Mutating a minibinder against the lipoprotein LptE

Target, LPS-assembly lipoprotein LptE from Nitrospinota: MNYRKQWMGGVKFFVLLITLSGCGYSLSGAGKSQLPSYVHSLSIPVFINGSGQPEIHRDLTDEVRRAFISDGRIRVVDKENGDLLLKGTLNYYAVRAISFNANDLVSEYWVEIGVAVVVTDTVKGKKFLSQNMKSKWNYRVTDNVVTTEQARKDALSQSYNDLSARMVSLLIDRF

Starting binder, 76 residues: SEKREKEEKELKRRMEKLMKKLKERGISEKVRKKAKKDMDFVLEEFRKGMPLQAGKPLLPLIYRIAIKLDKEEKAQ

Folding the sequences together gives this model.
């Protein structure tokens, strides 16, 4: 049995493991993140509801938390214990008619969400960033109230995903 | 909350007005029963947390569905 052939098989497995580790390297976030080296954690309390509507601020908060967890370059922690503290305020929620059919019936709406984001650096005790954001997503009216309401919920979900992805980009990628 | 209670009362008031308009227009009882089921759905979603701004537009939709269904029923 040739030791060189067995040794070459072992080297191929090490190269594969190194490449898998390289793919998982982004889990630490340090090498690809634009965050200061002392920042390791983020807390995201429930967004303040400045819209006067009960549904959206909690659902948006959940999606923002999921987006940062899925990104993986910063650890999301409970309460206000993070090195960064992301506070959001849901400024408004609106539903607006945007098109009408031949019978003057609304055929399409927008959902619109306005959010103010303030991130505090709790380690240095100062504001890290502040940004106002808007998202609009259309949905179509159907001849069924249940499916029209589901279309509104789906448009809201798209708005949550849009805002969440932009918050990750803003904070982690510094765009 | 007091705000949600006021909003629910307003939504119910609009639903009552809508039903009255359907009766005045001569919409069939079968179609009005369907419109009532749609209103009950909207009220249920409101109680689960649907914003008033989302619920209010569904009431004109219920009205227009009812008119369409009544026309279709009477054309047969």
């Amino acid at each position: 049995m040739n030791y060189r052939k067995q040794w070459m098989g072992g080297v191929k497995f090490f190269v594969l493991l190194i490449t898998l580790s390289g793919c998982g390297y982004s889990l630490s976030g340090a090498g690809k993140s634009q965050l200061p080296s002392y920042v390791h954690s983020l807390s995201i309390p429930v967004f303040i509801n400045g819209s006067g509507q009960p549904e959206i601020h909690r659902d948006l908060t959940d999606e923002v938390r999921r987006a940062f967890i899925s990104d993986g370059r910063i650890r999301v922690v409970d309460k206000e214990n993070g090195d960064l503290l992301l506070k959001g305020t849901l400024n408004y929620y609106a539903v607006r008619a945007i098109s009408f059919n031949a019978n003057d019936l609304v055929s399409e709406y927008w959902v619109e969400i306005g959010v103010a984001v303030v991130v505090t650096d709790t380690v240095k005790g100062k504001k890290f960033l502040s940004q106002n954001m808007k998202s609009k997503w259309n949905y179509r009216v159907t001849d069924n109230v249940v499916t029209t309401e589901q279309a509104r919920k789906d448009a809201l979900s798209q708005s949550y995903n849009d805002l969440s992805a932009r918050m990750v980009s803003l904070l982690i990628d510094r765009f | 909350s007091e705000k949600r209670e006021k909003e629910e009362k307003e939504l119910k008031r609009r639903m009552e007005k809508l039903m009255k308009k359907l009766k005045e227009r001569g919409i069939s009882e079968k179609v009005r029963k369907k419109a009532k089921k749609d209103m009950d759905f909207v009220l249920e979603e409101f109680r689960k947390g649907m914003p008033l701004q989302a619920g209010k537009p569904l009431l004109p939709l219920i009205y227009r569905i009812a008119i369409k269904l009544d026309k279709e029923e009477k054309a047969q």

The site centres on a target helix bearing V145, V146, T148, E149, R152 and K153. Around it lie strand residues including Y93, V95 and Y109, and loops containing G52 to E55, L105, V106 and V141 to N144. The binder meets the target helix with its second and third helices and the loop between them, while its first helix reaches the target's G52 and P54.

All structures and changes in binding are computational predictions, not measurements. Each design is made from the best one so far, the incumbent, and compared with it. Mutations always refer to binder residues.

R4S leaves predicted affinity essentially unchanged. The arginine, in the first helix, rests against the target's P54, whereas serine makes no lasting contact. That contact appears to contribute little, and the starting design remains the incumbent.

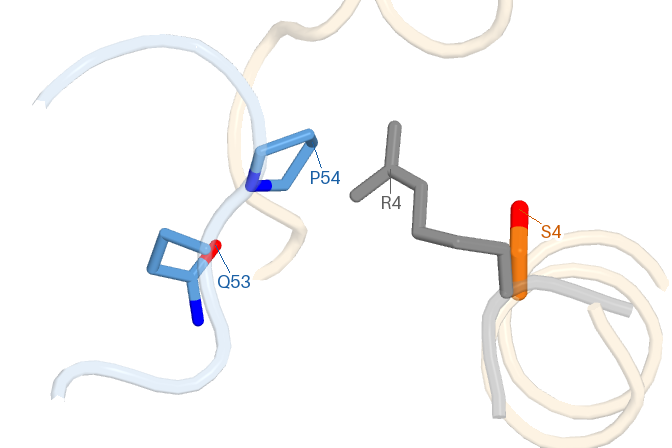
R4S beside target Q53 and P54, with the old side chain in gray, the new one in orange and target residues in blue. Throughout, dashed lines are the polar contacts of just the one model drawn; a bond that most other predictions lack is treated as absent in the text.

E45Q+I62Y is predicted to diminish binding severely and is discarded. In the incumbent, E45 in the second helix forms a salt bridge with target K153, despite lying near the like-charged E149, and I62 in the third helix packs against target V145. The variant cannot be placed on the target with confidence. Losing the charge or crowding V145 with an aromatic ring could each be responsible.

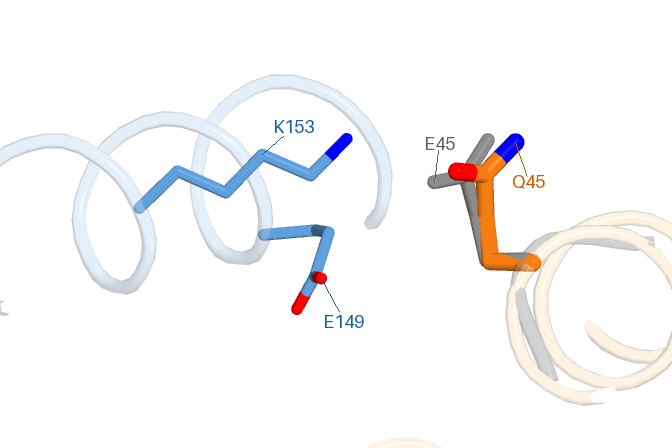
E45Q near target E149 and K153, with the variant laid onto the earlier design's pose.

With E24K+D70S, predicted affinity rises, and this design becomes the incumbent. Neither position 24 in the first helix nor position 70 in the third holds a steady target contact before or after, so contacts do not explain the gain. The pair makes the binder more positive and might influence its fold or overall electrostatics.

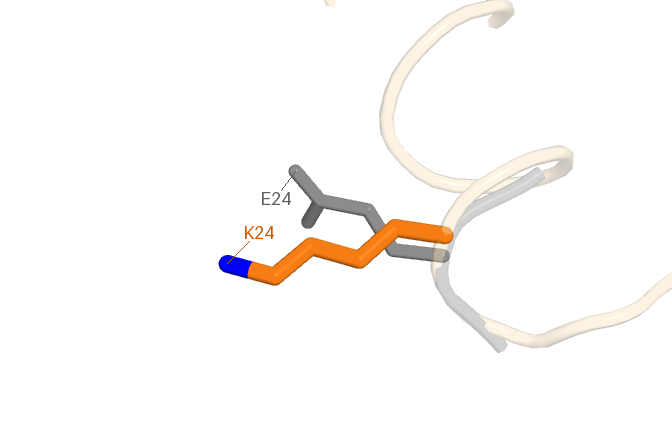
E24K, with no target residue close enough to be drawn.

L52M+L61I is predicted to diminish binding and is not kept. At the start of the third helix, L52 makes a backbone hydrogen bond to target Q53, which M52 only grazes. Further along, L61 packs against target V141, V145 and T148, but I61 retains only V141. Isoleucine branches closer to the backbone and may fit this largely nonpolar patch less well, although either mutation could contribute. A new salt bridge from binder R64 to target D143 is not enough to compensate.

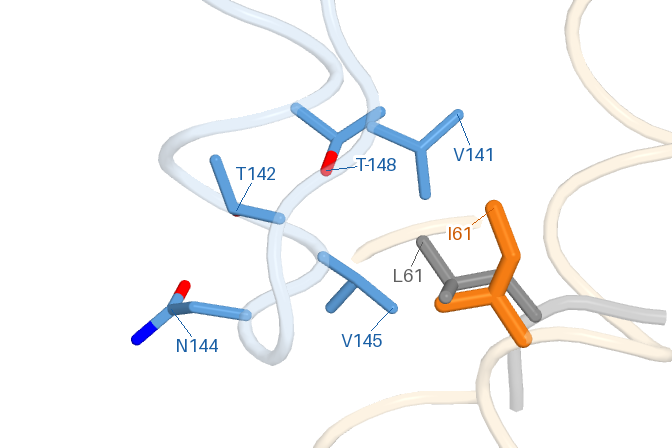
L61I among target V141, T142, N144, V145 and T148.

I67K has no appreciable effect on predicted binding, and the incumbent stays. Although position 67 belongs to the third helix, neither isoleucine nor lysine engages the target consistently, which probably explains why a charge is tolerated.

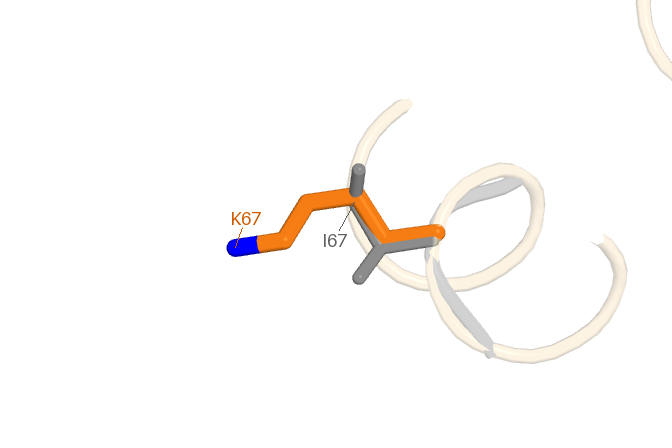
I67K, which has no target residue near enough to show.

Predicted affinity falls with M50Q+A54V, and the pair is dropped. In the binder's loop, Q50 hydrogen-bonds to target E149 where methionine packed against it. In the third helix, V54 contacts target R152 as alanine did. However, binder P57 loses target Y109, and binder L58 loses target V145 and T148. The larger valine may push the helix away from the surface, though its effect is not separated from that of Q50.

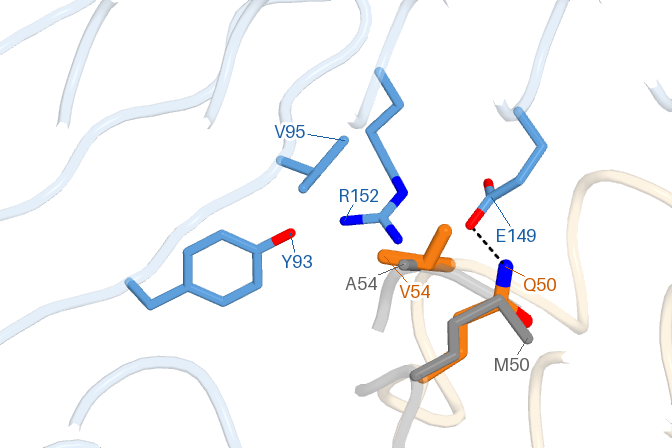
A54V and M50Q with target Y93, V95, E149 and R152.

For E45D+L61E, predicted affinity falls steeply, and the incumbent is retained. No reliable bound arrangement emerges. Aspartate preserves the charge of E45 but has less reach toward target K153. Glutamate at 61 puts a charge where leucine lay against target V141, V145 and T148. Burying that charge would be costly and is a plausible cause, but the shortened acid may also matter.

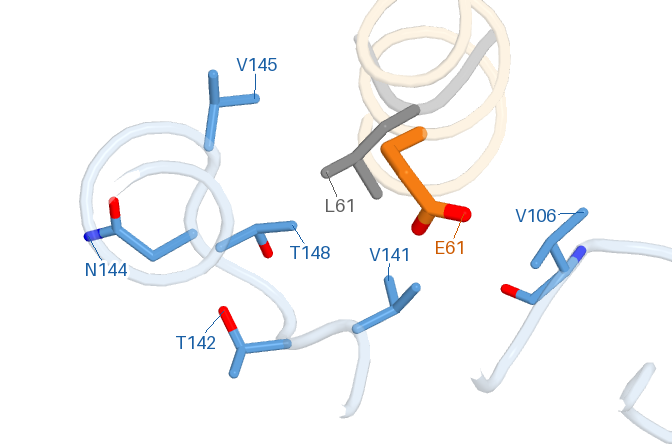
L61E with target V106, V141, T142, N144, V145 and T148.

L52F+P57I is predicted to boost binding, and both mutations are carried forward. F52 preserves the backbone hydrogen bond to target Q53. I57, in the third helix, keeps proline's contact with target Y109 and extends to V95. Isoleucine offers more nonpolar surface to these strand residues and restores a backbone NH that can stabilize the helix. This makes it an attractive explanation, although the gain belongs to the pair.

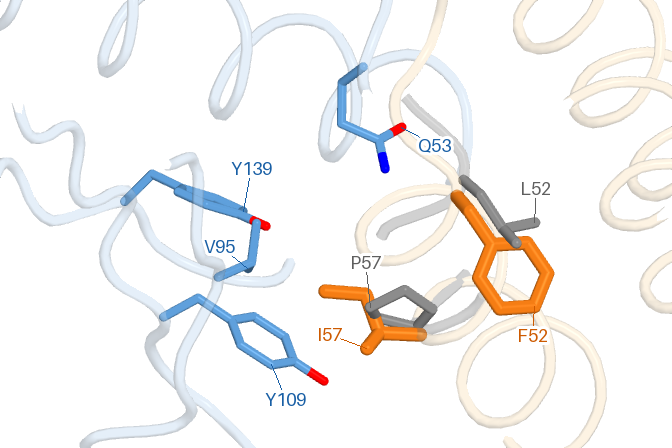
P57I and L52F with target Q53, V95, Y109 and Y139.

A54K causes a large fall in predicted affinity and is rejected. Alanine sits against target R152, and with lysine in its place the model finds no dependable binding position. A long, positive side chain probably meets both crowding and repulsion from the arginine. Together with the earlier valine variant, this suggests that position 54 has little spare room.

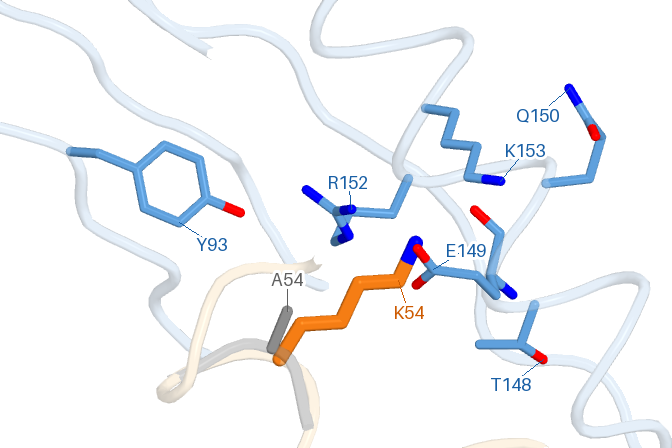
A54K laid onto the earlier design's pose, with target Y93, T148, E149, R152 and K153 among the residues drawn.

V42F+M50R is predicted to diminish binding sharply, so the incumbent stands. V42, in the second helix, only brushes target V145, and phenylalanine makes no stable contact at all. R50 gives up methionine's packing on target E149 and instead lies against K153, close to the positive charges of both K153 and R152. Binder P51 picks up target I56. Repulsion at position 50 is a likely cost, though the bulky F42 might also disturb the binder's own packing.

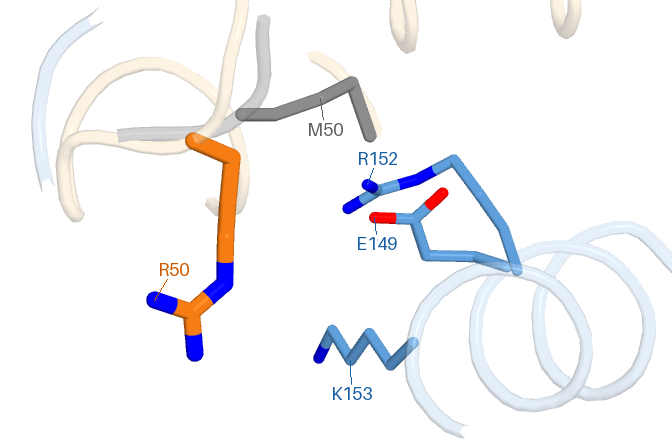
M50R beside target E149, R152 and K153.

Predicted affinity holds roughly level with M19E+V31I, which is not adopted. These positions, in the first and second helices respectively, lack persistent target contacts in either version, consistent with the neutral result.

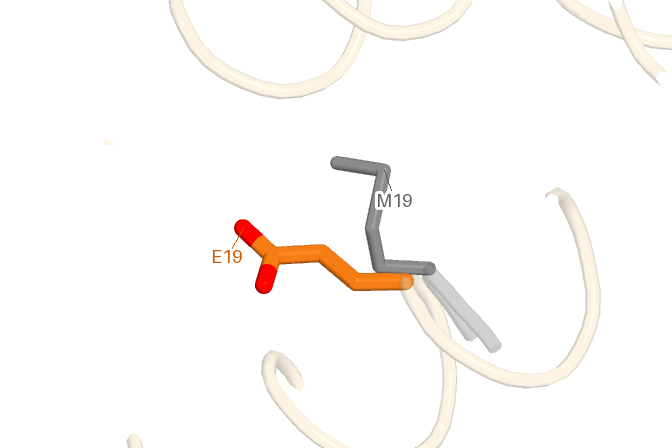
M19E, with no target residue within drawing range.

P51H is predicted to boost binding and becomes part of the incumbent. In the loop before the third helix, histidine keeps proline's packing against target Q53 and Y93 and adds a backbone hydrogen bond to target E55. Binder E7 also gains a hydrogen bond to target Q53, while binder L58 loses contact with T148. Removing the proline ring frees the backbone, which may let the loop settle more closely against the target.

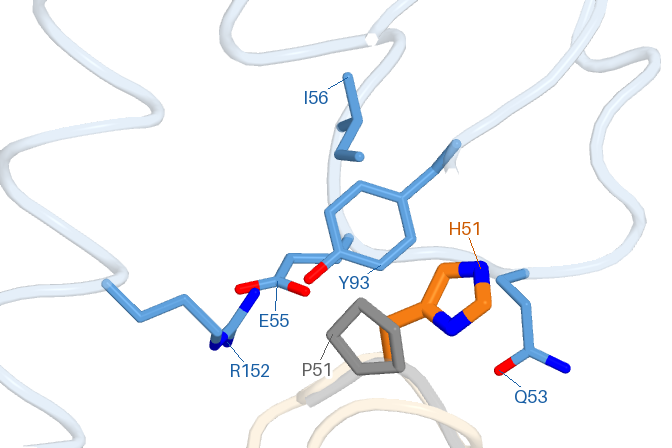
P51H with target Q53, E55, I56, Y93 and R152.

With G49F+R64G, predicted affinity falls markedly, and neither mutation is kept. R64, in the third helix, packs against target L105 and hydrogen-bonds to the backbone of V106, whereas glycine leaves only a faint contact with L105. In the loop, G49 skims target P54 and E55, and F49 merely skims E55 and K153. Binder E45 and M50 gain packing on target E149 and P54 respectively, but binder K3 and R4 lose their hold on the target's G52 to P54. Glycine may weaken the helix as well as removing an anchor, and phenylalanine may distort the loop.

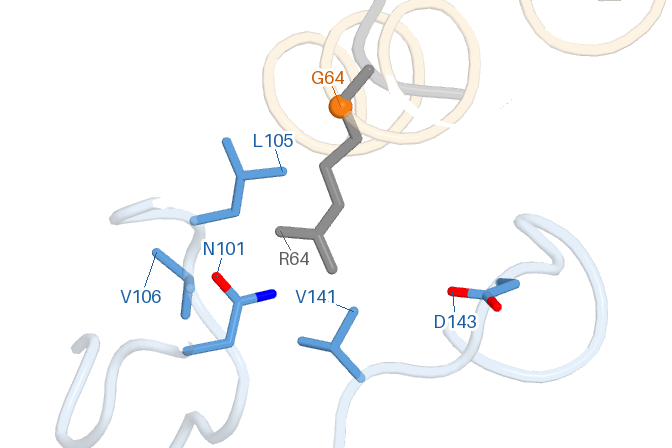
R64G with target N101, L105, V106, V141 and D143.

Q53N+A54Y is predicted to diminish binding substantially and is set aside. The binder's Q53, early in the third helix, by now only lightly touches target Y93, A94 and V95, and asparagine has no sustained contact. Y54 packs against target V95 and R152 and hydrogen-bonds to Y139 and E149. Yet binder K3, R4 and E7 lose their hydrogen bonds to target G52 and Q53. The ring may win local contacts by displacing the rest of the binder, again suggesting limited room at 54, although N53 could share the cost.

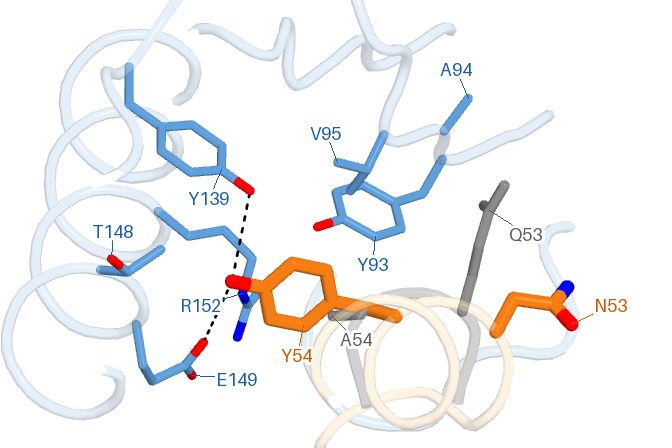
A54Y and Q53N with target Y93, A94, V95, Y139, T148, E149 and R152.

F41Y makes little difference to predicted affinity and is not carried forward. Both rings pack from the second helix against target V145, V146 and E149. The aromatic surface appears to do the work, with the hydroxyl accommodated but adding no evident benefit.

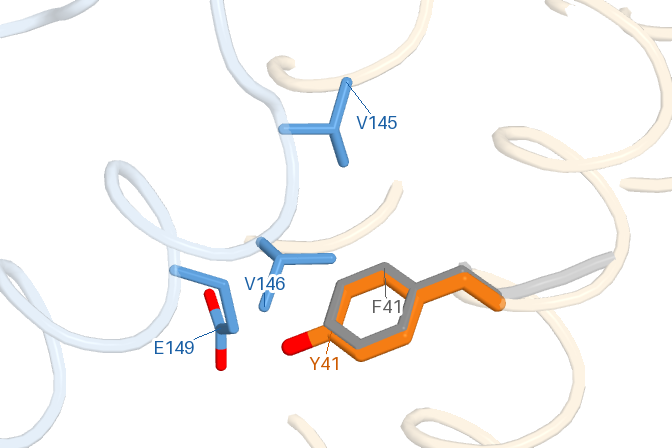
F41Y against target V145, V146 and E149.

Predicted binding is about the same with E7D, leaving the incumbent in place. The shorter acid still hydrogen-bonds from the first helix to target Q53. Binder K3 exchanges its hydrogen bond to the backbone of target G52 for simple packing, suggesting that this edge of the interface allows small adjustments.

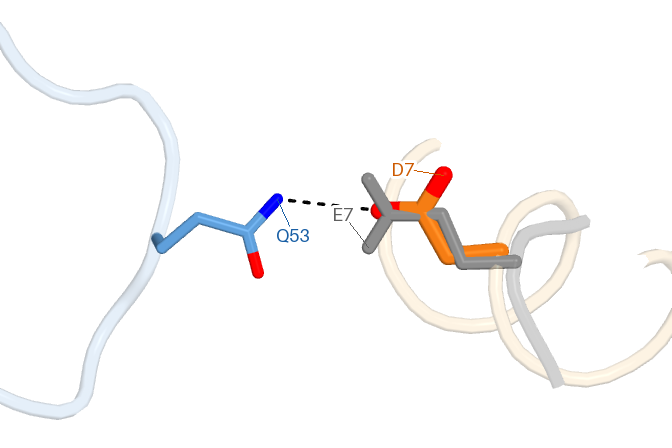
E7D beside target Q53.

The best design overall combines E24K, P51H, L52F, P57I and D70S. Its interface is modelled with confidence, and its predicted affinity is far higher than that of the starting binder.

Final sequence: SEKREKEEKELKRRMEKLMKKLKKRGISEKVRKKAKKDMDFVLEEFRKGMHFQAGKILLPLIYRIAIKLSKEEKAQ

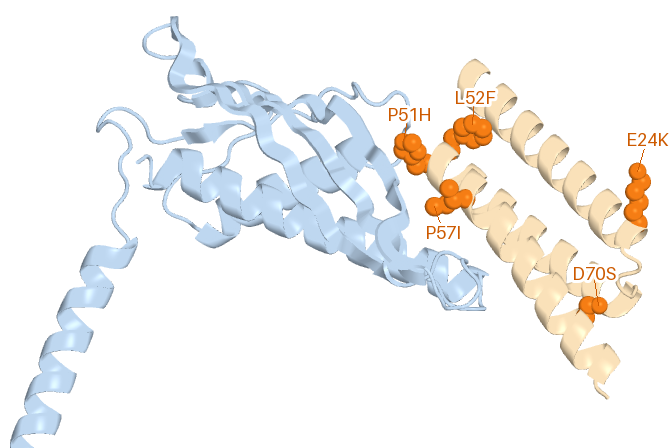
The whole final complex, with the target in pale blue, the binder in pale orange and side chains that differ from the start as orange spheres.

The predictions favor a nonpolar core around target V145, supplied by an aromatic residue at binder position 41, either phenylalanine or tyrosine, and leucines at 58 and 61. They favor a small residue at 54 against target R152 and histidine at 51 against target Q53 and Y93. Isoleucine at 57, covering target V95 and Y109, is favored together with phenylalanine at 52. K24 with S70 also helps, for reasons the contacts do not reveal.

Around this core, the best design retains binder M50 against target E149, E45 paired with target K153, R64 at target L105 and V106, and K68 paired with target D143. Either acid at binder position 7 serves target Q53. The predictions argue most directly against lysine at 54. From paired mutations, they also caution against other larger residues at 54, positive charge at 50 beside target R152 and K153, an acid or isoleucine at 61, and replacing E45 or R64. New local contacts are not favored when they come with the loss of existing ones elsewhere on the interface.